Scientist: The target is the energy transducer TonB from Alphaproteobacteria, possibly just one domain of it: AQQAAQASAPAAPTARRGAADGLDVSAPPGASRNYAAKVRSWLYAHKIYPRRARMRHEEGRVQVRFVIDRAGVLIEGVIIQGSGNGALDEEAAAMMRRASPFPKAPGDVPGERIEFVAPIEFILPV

The starting antibody Fv, with its heavy (HC) and light (LC) chains each numbered sequentially, is: VH: QVQLVQSGAEVKKPGASVKVSCKASGYTSTRYYIHWVRQAPGQGLEWMGETYPGNGSTTYNEKFKGKATMTRDTSTSTAYMELSSLRSEDTAVYYCTIYILRESALFYWGQGTLVTVSS VL: DIVMTQTPLSLSVTPGQPASISCRSSQSLDLDDDNKYLEWYLQKPGQSPKLLIYKASNRASGVPDRFSGSGSGTGFTLKISRVEAEDVGVYYCFQSFLYPFTFGGGTKLEIK

Predicted complex (target, then binder):
Amino acid sequence: AQQAAQASAPAAPTARRGAADGLDVSAPPGASRNYAAKVRSWLYAHKIYPRRARMRHEEGRVQVRFVIDRAGVLIEGVIIQGSGNGALDEEAAAMMRRASPFPKAPGDVPGERIEFVAPIEFILPV
Amino acid sequence: QVQLVQSGAEVKKPGASVKVSCKASGYTSTRYYIHWVRQAPGQGLEWMGETYPGNGSTTYNEKFKGKATMTRDTSTSTAYMELSSLRSEDTAVYYCTIYILRESALFYWGQGTLVTVSS
Amino acid sequence: DIVMTQTPLSLSVTPGQPASISCRSSQSLDLDDDNKYLEWYLQKPGQSPKLLIYKASNRASGVPDRFSGSGSGTGFTLKISRVEAEDVGVYYCFQSFLYPFTFGGGTKLEIK
């Protein structure tokens, strides 16, 4: 599900200033939260625990920001705060790319570019 | 039985620095974060940042970047926080606390270290 | 930054009566239906804060069952079914969902 659109025409940065967590300040309560939850759930379903990190019992938390268009195509994905572990950080970046396209934006979510911020946690079973 | 023991109270002049220590005992897992929280006199709690002892990764609250430096010594199970260029508004109690990633909570707290900055 | 707003700022409660403290966040704290990154802490006079509730509704070990937490999304509640004298202190909500992690402003509980 990797898309070349991210590489071919980086979106204008000004669109990213309009929304956080898929929510526009003018959006009805609850509607954007439902979409944001769906987008995060979709992203997390694409997480793969890197084998090397699993073998070394390495855990961590990565905070990411990504922007999608109304069709769910990934425009930009960046790590805001890395885990300090290269393998975990690389997976966080890779899973954002694999998840494109995300679920389409519903009509009650405004904006041509929709920004999300999410934690990605890598936790091993006890 | 997990205990976090912090270094004692400090009185400093403006412009000085201070290094607060936080020694963990009774806890041997490397699957936790050390967090630092401050509380100015009569005020609420404020999160300053975290360090993952396993790899030394540190995340700072932007407000404290440049003011605080968080480090650790894994051989002694001790975390450190150094505050530089102290000002009177840095007067506060500074807590270390253990964040357990699986439970996503600050389970164990040190006793706090009062740092007083006065002329 | 996620802003955490607690109400009320203070409570004065007759022993044996219930108390309820509200916390609202400026953004959802839900990762999914089962993982909500909201915690409650109690700081008794002269003491360090102590964990009461994690993941919105789980009582920490040793916390009496008169304490309960609930909520999702942006709205969360801590309830004390029967307030006792040892419950005096300042209650803080805290989000560990997105950096920087942030506390609510606190709610002081007193016995009247």

All structures and outcomes here are computed predictions, not measurements.

Is the LC Leu31→Val variant expected to keep, gain or lose binding?

Colleague: It is likely to lose binding. In the starting design this CDR-L1 leucine rests against target Tyr44, on a helix. The shorter valine may not reach, but the variant has no reliably modelled pose to confirm that. The starting design remains the current lead.

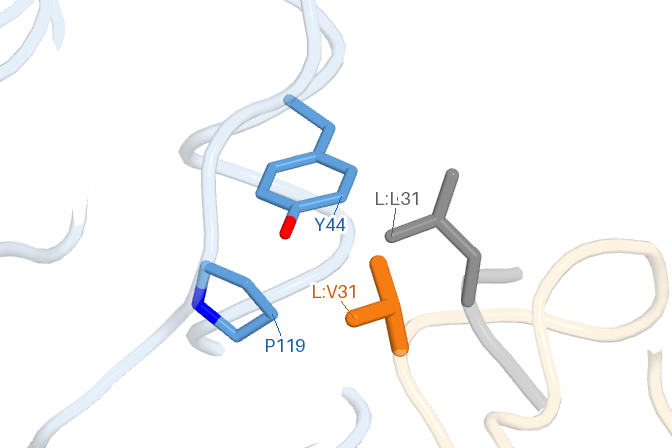
LC Leu31→Val near target Tyr44 and Pro119, with the old side chain gray, the new one orange and target residues blue. Each close-up shows one of several predicted models, with close polar atoms joined by dashes; the description keeps to bonds found in a majority of the models.

Scientist: Is binding preserved in the HC Arg31→Tyr variant?

Colleague: No, predicted binding is greatly reduced, so arginine stays. It sits in CDR-H1 and forms a salt bridge with target Glu59. The variant's placement is uncertain, but a neutral tyrosine cannot pair charges, which plausibly explains the loss.

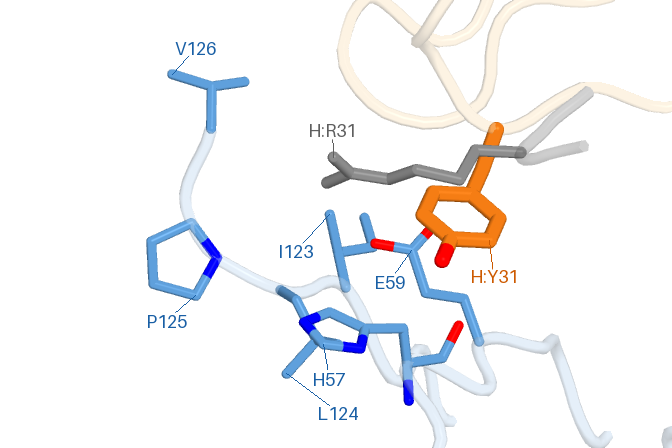
HC Arg31→Tyr overlaid on the earlier pose, with target His57, Glu59 and Ile123 to Val126.

Scientist: Does HC Thr59→Ile + HC Leu101→Ile + LC Phe97→Leu retain less affinity than the current lead?

Colleague: Yes, far less in the prediction, and none is kept. In the lead, HC Thr59 hydrogen-bonds to target Gln81, HC Leu101 fits against target Gly60 and Ile123, and LC Phe97 lies on target Arg40 and Pro119. The mutations remove a hydroxyl, move a branch point and remove an aromatic ring. No dependable pose emerges, and the blame cannot be divided.

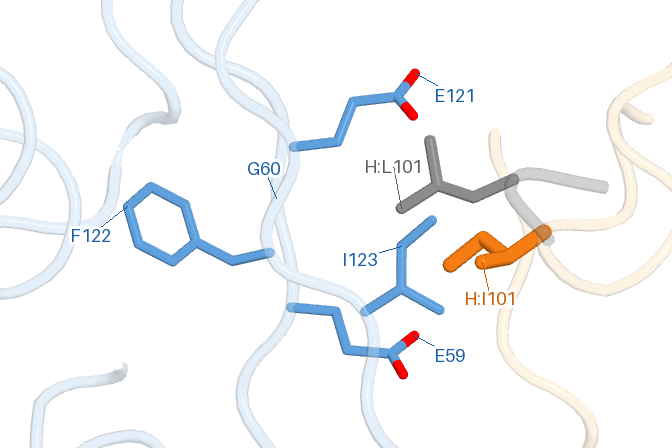
HC Leu101→Ile overlaid on the earlier pose, with target Glu59, Gly60 and Glu121 to Ile123.

Scientist: Which better describes HC Arg31→Asn, a stronger binder than the current lead or a weaker one?

Colleague: A much weaker one, as computed, and it cannot be placed with confidence. A small amide fares poorly here, as the large ring does, suggesting that the positive charge facing target Glu59 is what matters. Arginine stays.

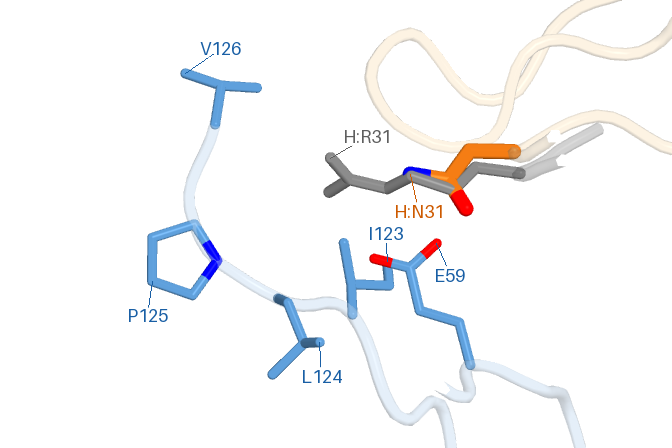
HC Arg31→Asn overlaid on the earlier pose, with target Glu59 and Ile123 to Val126.

Scientist: Does the HC Tyr52→Asn variant lose affinity?

Colleague: No, it gains predicted affinity and becomes the current lead. The CDR-H2 tyrosine only grazes target Glu59, whereas asparagine hydrogen-bonds to the backbone of target Ser83. HC Arg31 also gains a hydrogen bond to the backbone of target His57. A compact amide seems to suit this loop because it can reach and satisfy a main-chain polar group.

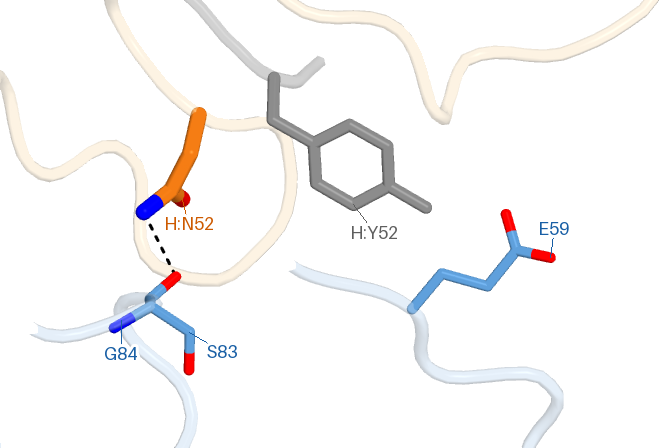
HC Tyr52→Asn with target Glu59, Ser83 and Gly84.

Scientist: Is LC Phe101→Trp likely to strengthen binding?

Colleague: No, it probably weakens it, so phenylalanine stays. Both rings lie against target Arg61, but the pose shifts with tryptophan. HC Tyr99 gains a hydrogen bond to that arginine, while LC Tyr99 stops packing against it and HC Arg31 loses its bond to target His57. The larger ring may crowd this part of CDR-L3.

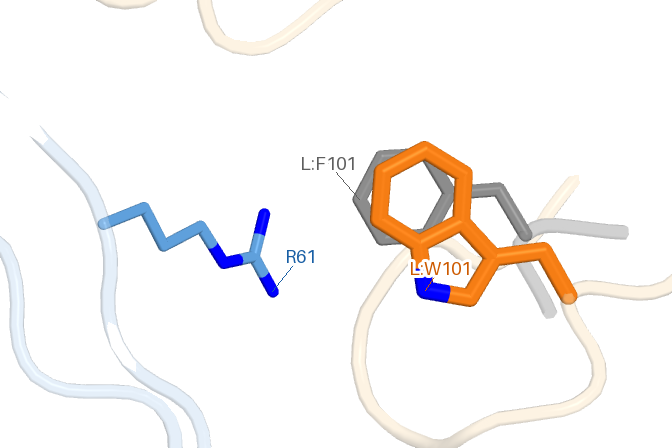
LC Phe101→Trp with target Arg61.

Scientist: Should I expect HC Asn55→Lys + LC Tyr99→Gln + LC Phe101→His to keep, gain or lose binding?

Colleague: It is likely to lose binding, and the lead stands. HC Asn55 sits against target Gly84 and hydrogen-bonds to its backbone, while lysine scarcely meets it. LC Gln99 keeps the main-chain bond to target Gln63 but loses tyrosine's packing against target Arg61, Gln63 and Gln81. LC His101 only brushes target Arg61. Each site gives something up, so any could contribute.

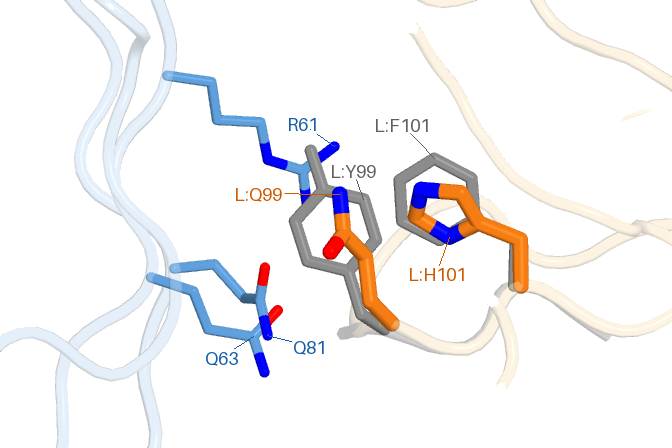
LC Tyr99→Gln + LC Phe101→His with target Arg61, Gln63 and Gln81.

Scientist: Is binding preserved with LC Phe97→Asp?

Colleague: No, it is predicted to fall sharply, so phenylalanine stays. That residue covers target Arg40 and Pro119, and its backbone hydrogen-bonds to target Arg61. The variant has no trustworthy pose, but nearby arginines apparently do not make an acid a substitute for a broad nonpolar ring.

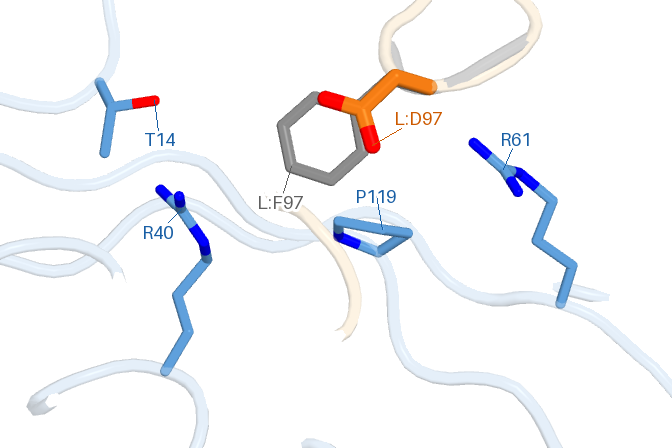
LC Phe97→Asp overlaid on the earlier pose, with target Thr14, Arg40, Arg61 and Pro119.

Scientist: Does HC Ser104→Arg retain less affinity than the current lead?

Colleague: No, it is modelled to hold more, and it becomes the current lead. The CDR-H3 serine hardly reaches target Glu121, while the long, positive arginine forms a salt bridge with it. That seems to outweigh the loss of packing between LC Phe97 and target Arg40.

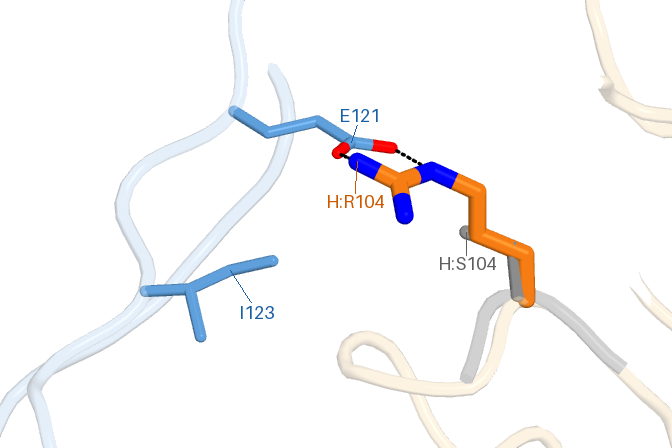
HC Ser104→Arg with target Glu121 and Ile123.

Scientist: Is LC Ser28→Asp a stronger binder than the current lead, or a weaker one?

Colleague: Neither; it is predicted to bind about equally, so the lead is unchanged. Serine has no stable target contact, while aspartate lies against target Arg33 and forms a salt bridge. The contacts do not explain why this brings no gain, though shedding water from exposed charges may offset their attraction.

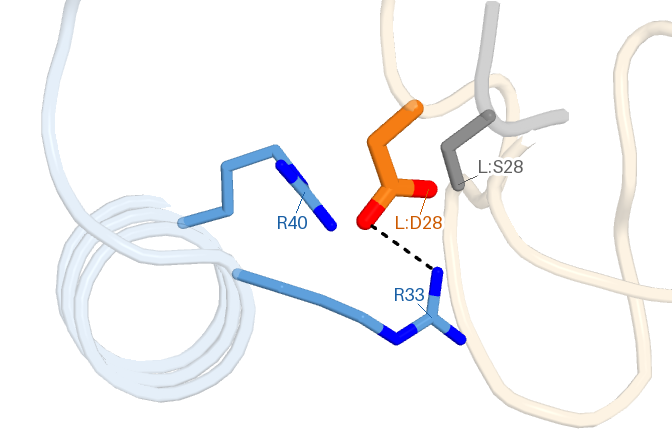
LC Ser28→Asp with target Arg33 and Arg40.

Scientist: Does LC Ser28→Asp + LC Ala56→Val + LC Ser96→Thr lose affinity?

Colleague: No, it gains computed affinity, and all three mutations enter the current lead. LC Asp28 again pairs with target Arg33. LC position 56 has no lasting target contact either way, and LC Thr96 keeps serine's backbone bond to target Arg61. LC Leu31 gains packing against target Arg40, while LC Asp30 loses its backbone bond to that residue. Since the aspartate alone is neutral, the gain seems to need at least one of the other mutations, but the contacts do not reveal which.

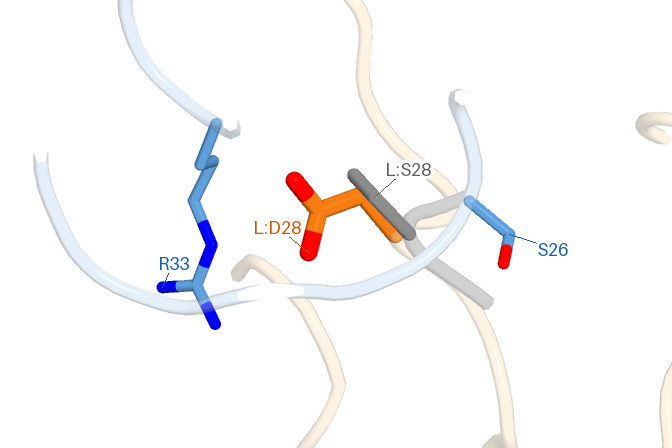
LC Ser28→Asp with target Ser26 and Arg33.

Scientist: Is HC Arg31→Tyr + HC Asn52→Ile + HC Arg102→Met likely to strengthen binding?

Colleague: No, it probably weakens it greatly, and none is kept. HC Tyr31 meets target Glu58 and Glu59 and bonds to the latter's backbone, but the salt bridge is gone. HC Ile52 touches target Ser83 without a hydrogen bond. HC Met102 keeps contact with target Ile123 but loses target Val126 and the bond to target Leu124's backbone. HC Tyr33 and LC Tyr99 also lose hydrogen bonds to target Arg61. HC Arg31→Tyr is a suspect, given its earlier effect alone, but the others may add to the loss.

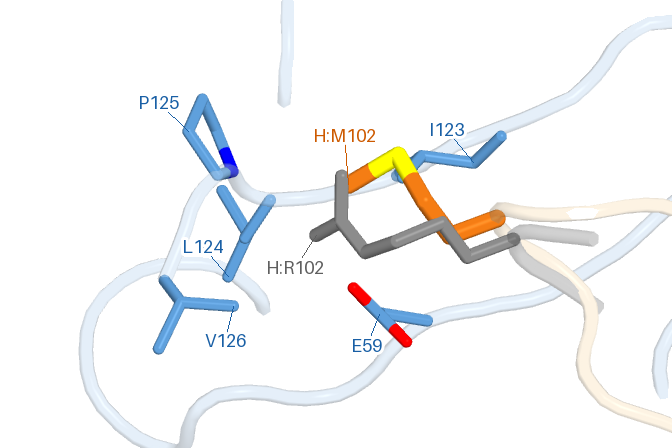
HC Arg102→Met with target Glu59 and Ile123 to Val126.

Scientist: Is LC Gln27→Thr + LC Leu31→Asp + LC Tyr37→Lys expected to keep, gain or lose binding?

Colleague: It is likely to lose a great deal, so the lead stands. LC Thr27 gives up glutamine's contact with target Ser26. LC Asp31 trades packing against target Arg40 for a hydrogen bond to target Tyr44. LC Tyr37 covers target Pro119 and Glu121 and hydrogen-bonds to the glutamate, whereas lysine only skims both, despite its complementary charge. The pose moves, and LC Tyr99 loses its bond to target Arg61. Lost packing across CDR-L1 is a plausible cause, though no mutation is isolated.

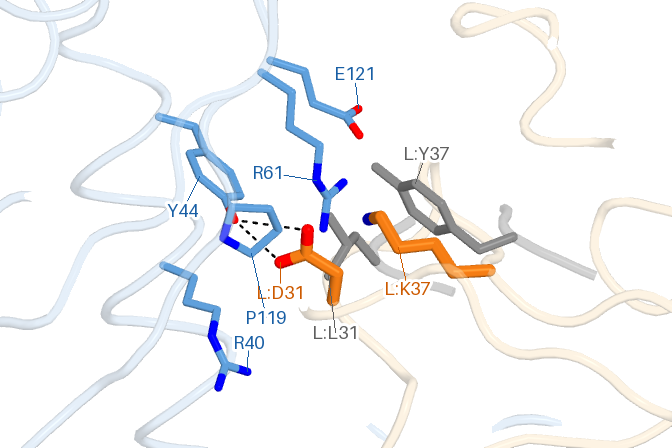
LC Tyr37→Lys + LC Leu31→Asp with target Arg40, Tyr44, Arg61, Pro119 and Glu121.

Scientist: Is binding preserved in the HC Thr58→Phe variant?

Colleague: Yes, predicted binding is essentially preserved, but the mutation is not carried forward. Threonine makes no consistent target contact, and the ring only grazes target Gln81, so it seems to add little. HC Tyr33 loses its bond to the backbone of target Arg61 without evident cost.

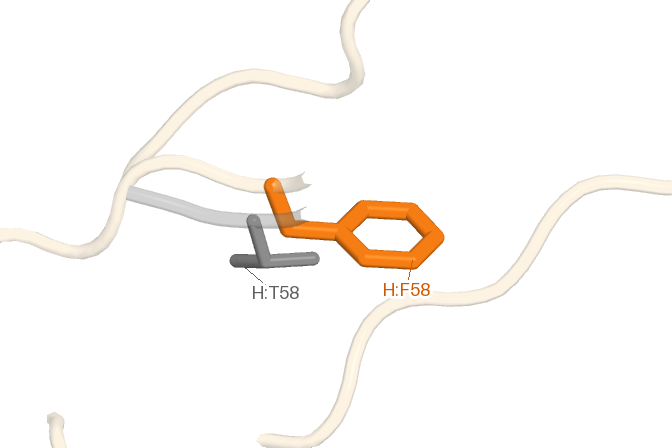
HC Thr58→Phe, with no target residue close enough to draw.

Scientist: Does HC Ser57→Asp retain less affinity than the current lead?

Colleague: Yes, it is expected to retain far less, so serine stays. Both residues make only glancing contact with target Gly84, yet the pose shifts and HC Tyr33 loses its bond to target Arg61. The previous variant tolerates losing that bond, so the contacts do not explain this drop. A negative charge may be poorly accommodated beside this loop.

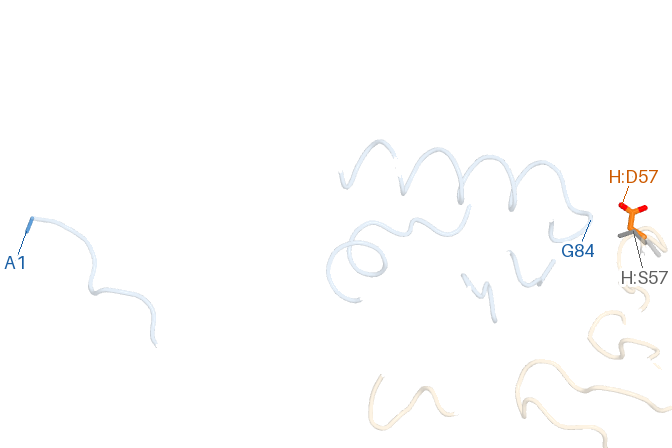
HC Ser57→Asp with target Ala1 and Gly84.

Scientist: Which better describes HC Asn52→Lys + HC Asn55→Glu + HC Leu101→His, stronger or weaker than the current lead?

Colleague: Weaker, as modelled, and none is kept. HC Lys52 rests on target Ser83 without asparagine's hydrogen bond, and HC Glu55 lets go of target Gly84. HC His101 still meets target Gly60 and Ile123 and adds a bond to the glycine's backbone, but loses target Glu59. The pose shifts, LC Gln27 reaches target Thr14, and HC Tyr33 and LC Tyr99 lose bonds to target Arg61. The new contacts apparently fail to repay the combined losses.

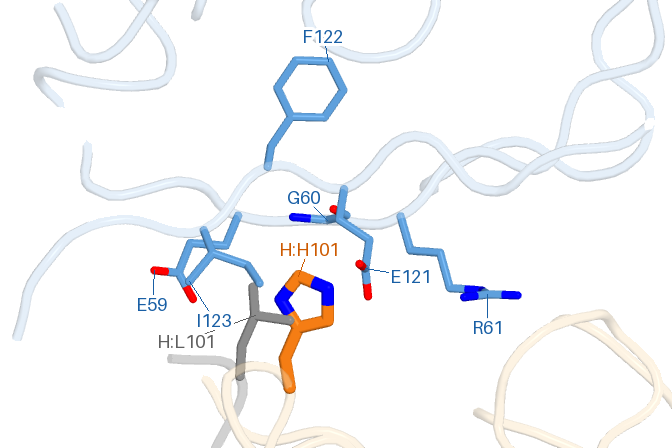
HC Leu101→His with target Glu59 to Arg61 and Glu121 to Ile123.

Scientist: Does the HC Arg104→Leu variant lose affinity?

Colleague: Yes, a large loss is predicted, so arginine stays. Leucine scarcely meets target Glu121 and cannot form the salt bridge. The pose shifts, bringing LC Asp32 against target Ser41 and LC Phe97 against target Arg40. Arginine outperforms both serine and leucine here, suggesting a need for positive charge with reach.

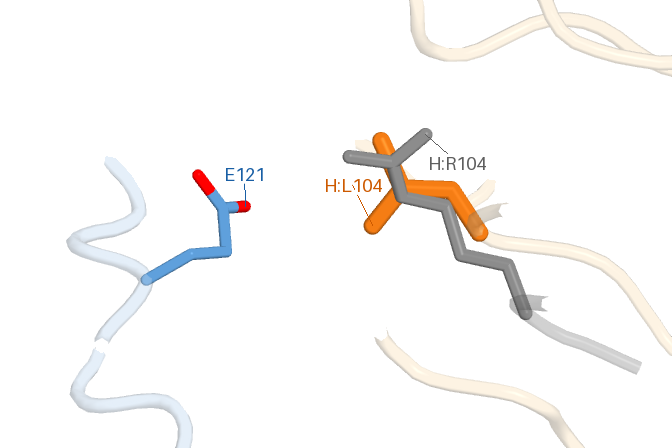
HC Arg104→Leu with target Glu121.

Scientist: Which design is best overall?

Colleague: The one carrying HC Tyr52→Asn + HC Ser104→Arg + LC Ser28→Asp + LC Ala56→Val + LC Ser96→Thr. It is predicted to bind far better than the start, with a confidently modelled interface.

Its sequence is: VH: QVQLVQSGAEVKKPGASVKVSCKASGYTSTRYYIHWVRQAPGQGLEWMGETNPGNGSTTYNEKFKGKATMTRDTSTSTAYMELSSLRSEDTAVYYCTIYILRERALFYWGQGTLVTVSS VL: DIVMTQTPLSLSVTPGQPASISCRSSQDLDLDDDNKYLEWYLQKPGQSPKLLIYKVSNRASGVPDRFSGSGSGTGFTLKISRVEAEDVGVYYCFQTFLYPFTFGGGTKLEIK

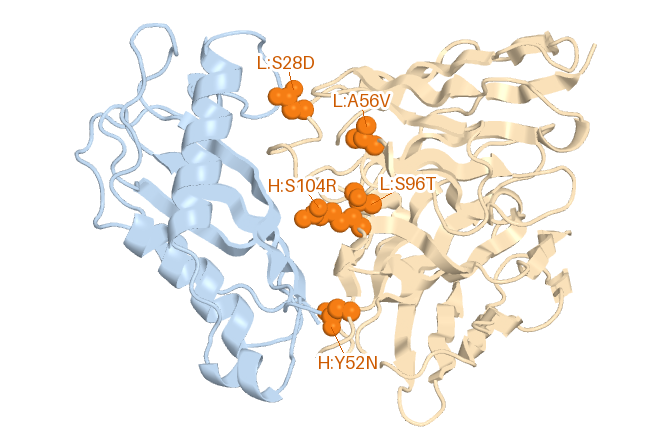
The whole final complex, with the target pale blue, the binder pale orange and side chains that differ from the start as orange spheres.

Scientist: What does this target want from a binder?

Colleague: The predictions most clearly favor long, positive side chains facing its glutamates: HC Arg31 at target Glu59 and HC Arg104 at target Glu121. Beside the target's Ser83 and Gly84 loop, they favor small, neutral polar residues, especially HC Asn52 and HC Ser57, and perhaps HC Asn55.

Along the target's strands, they favor aromatic packing, with LC Phe97 on target Pro119 and LC Phe101 on target Arg61. Beside the helix bearing target Arg40 and Tyr44, they prefer LC Leu31 to valine. LC Tyr37, LC Tyr99, HC Thr59, HC Leu101 and HC Arg102 also carry the modelled interface, although they are changed only in combinations, so their individual worth is less certain.

The predictions argue against removing either glutamate's arginine partner, placing an acid at HC position 57 or LC position 97, and enlarging LC Phe101 to tryptophan. They also caution against trusting a new contact by itself, since even an added salt bridge can leave expected binding unchanged.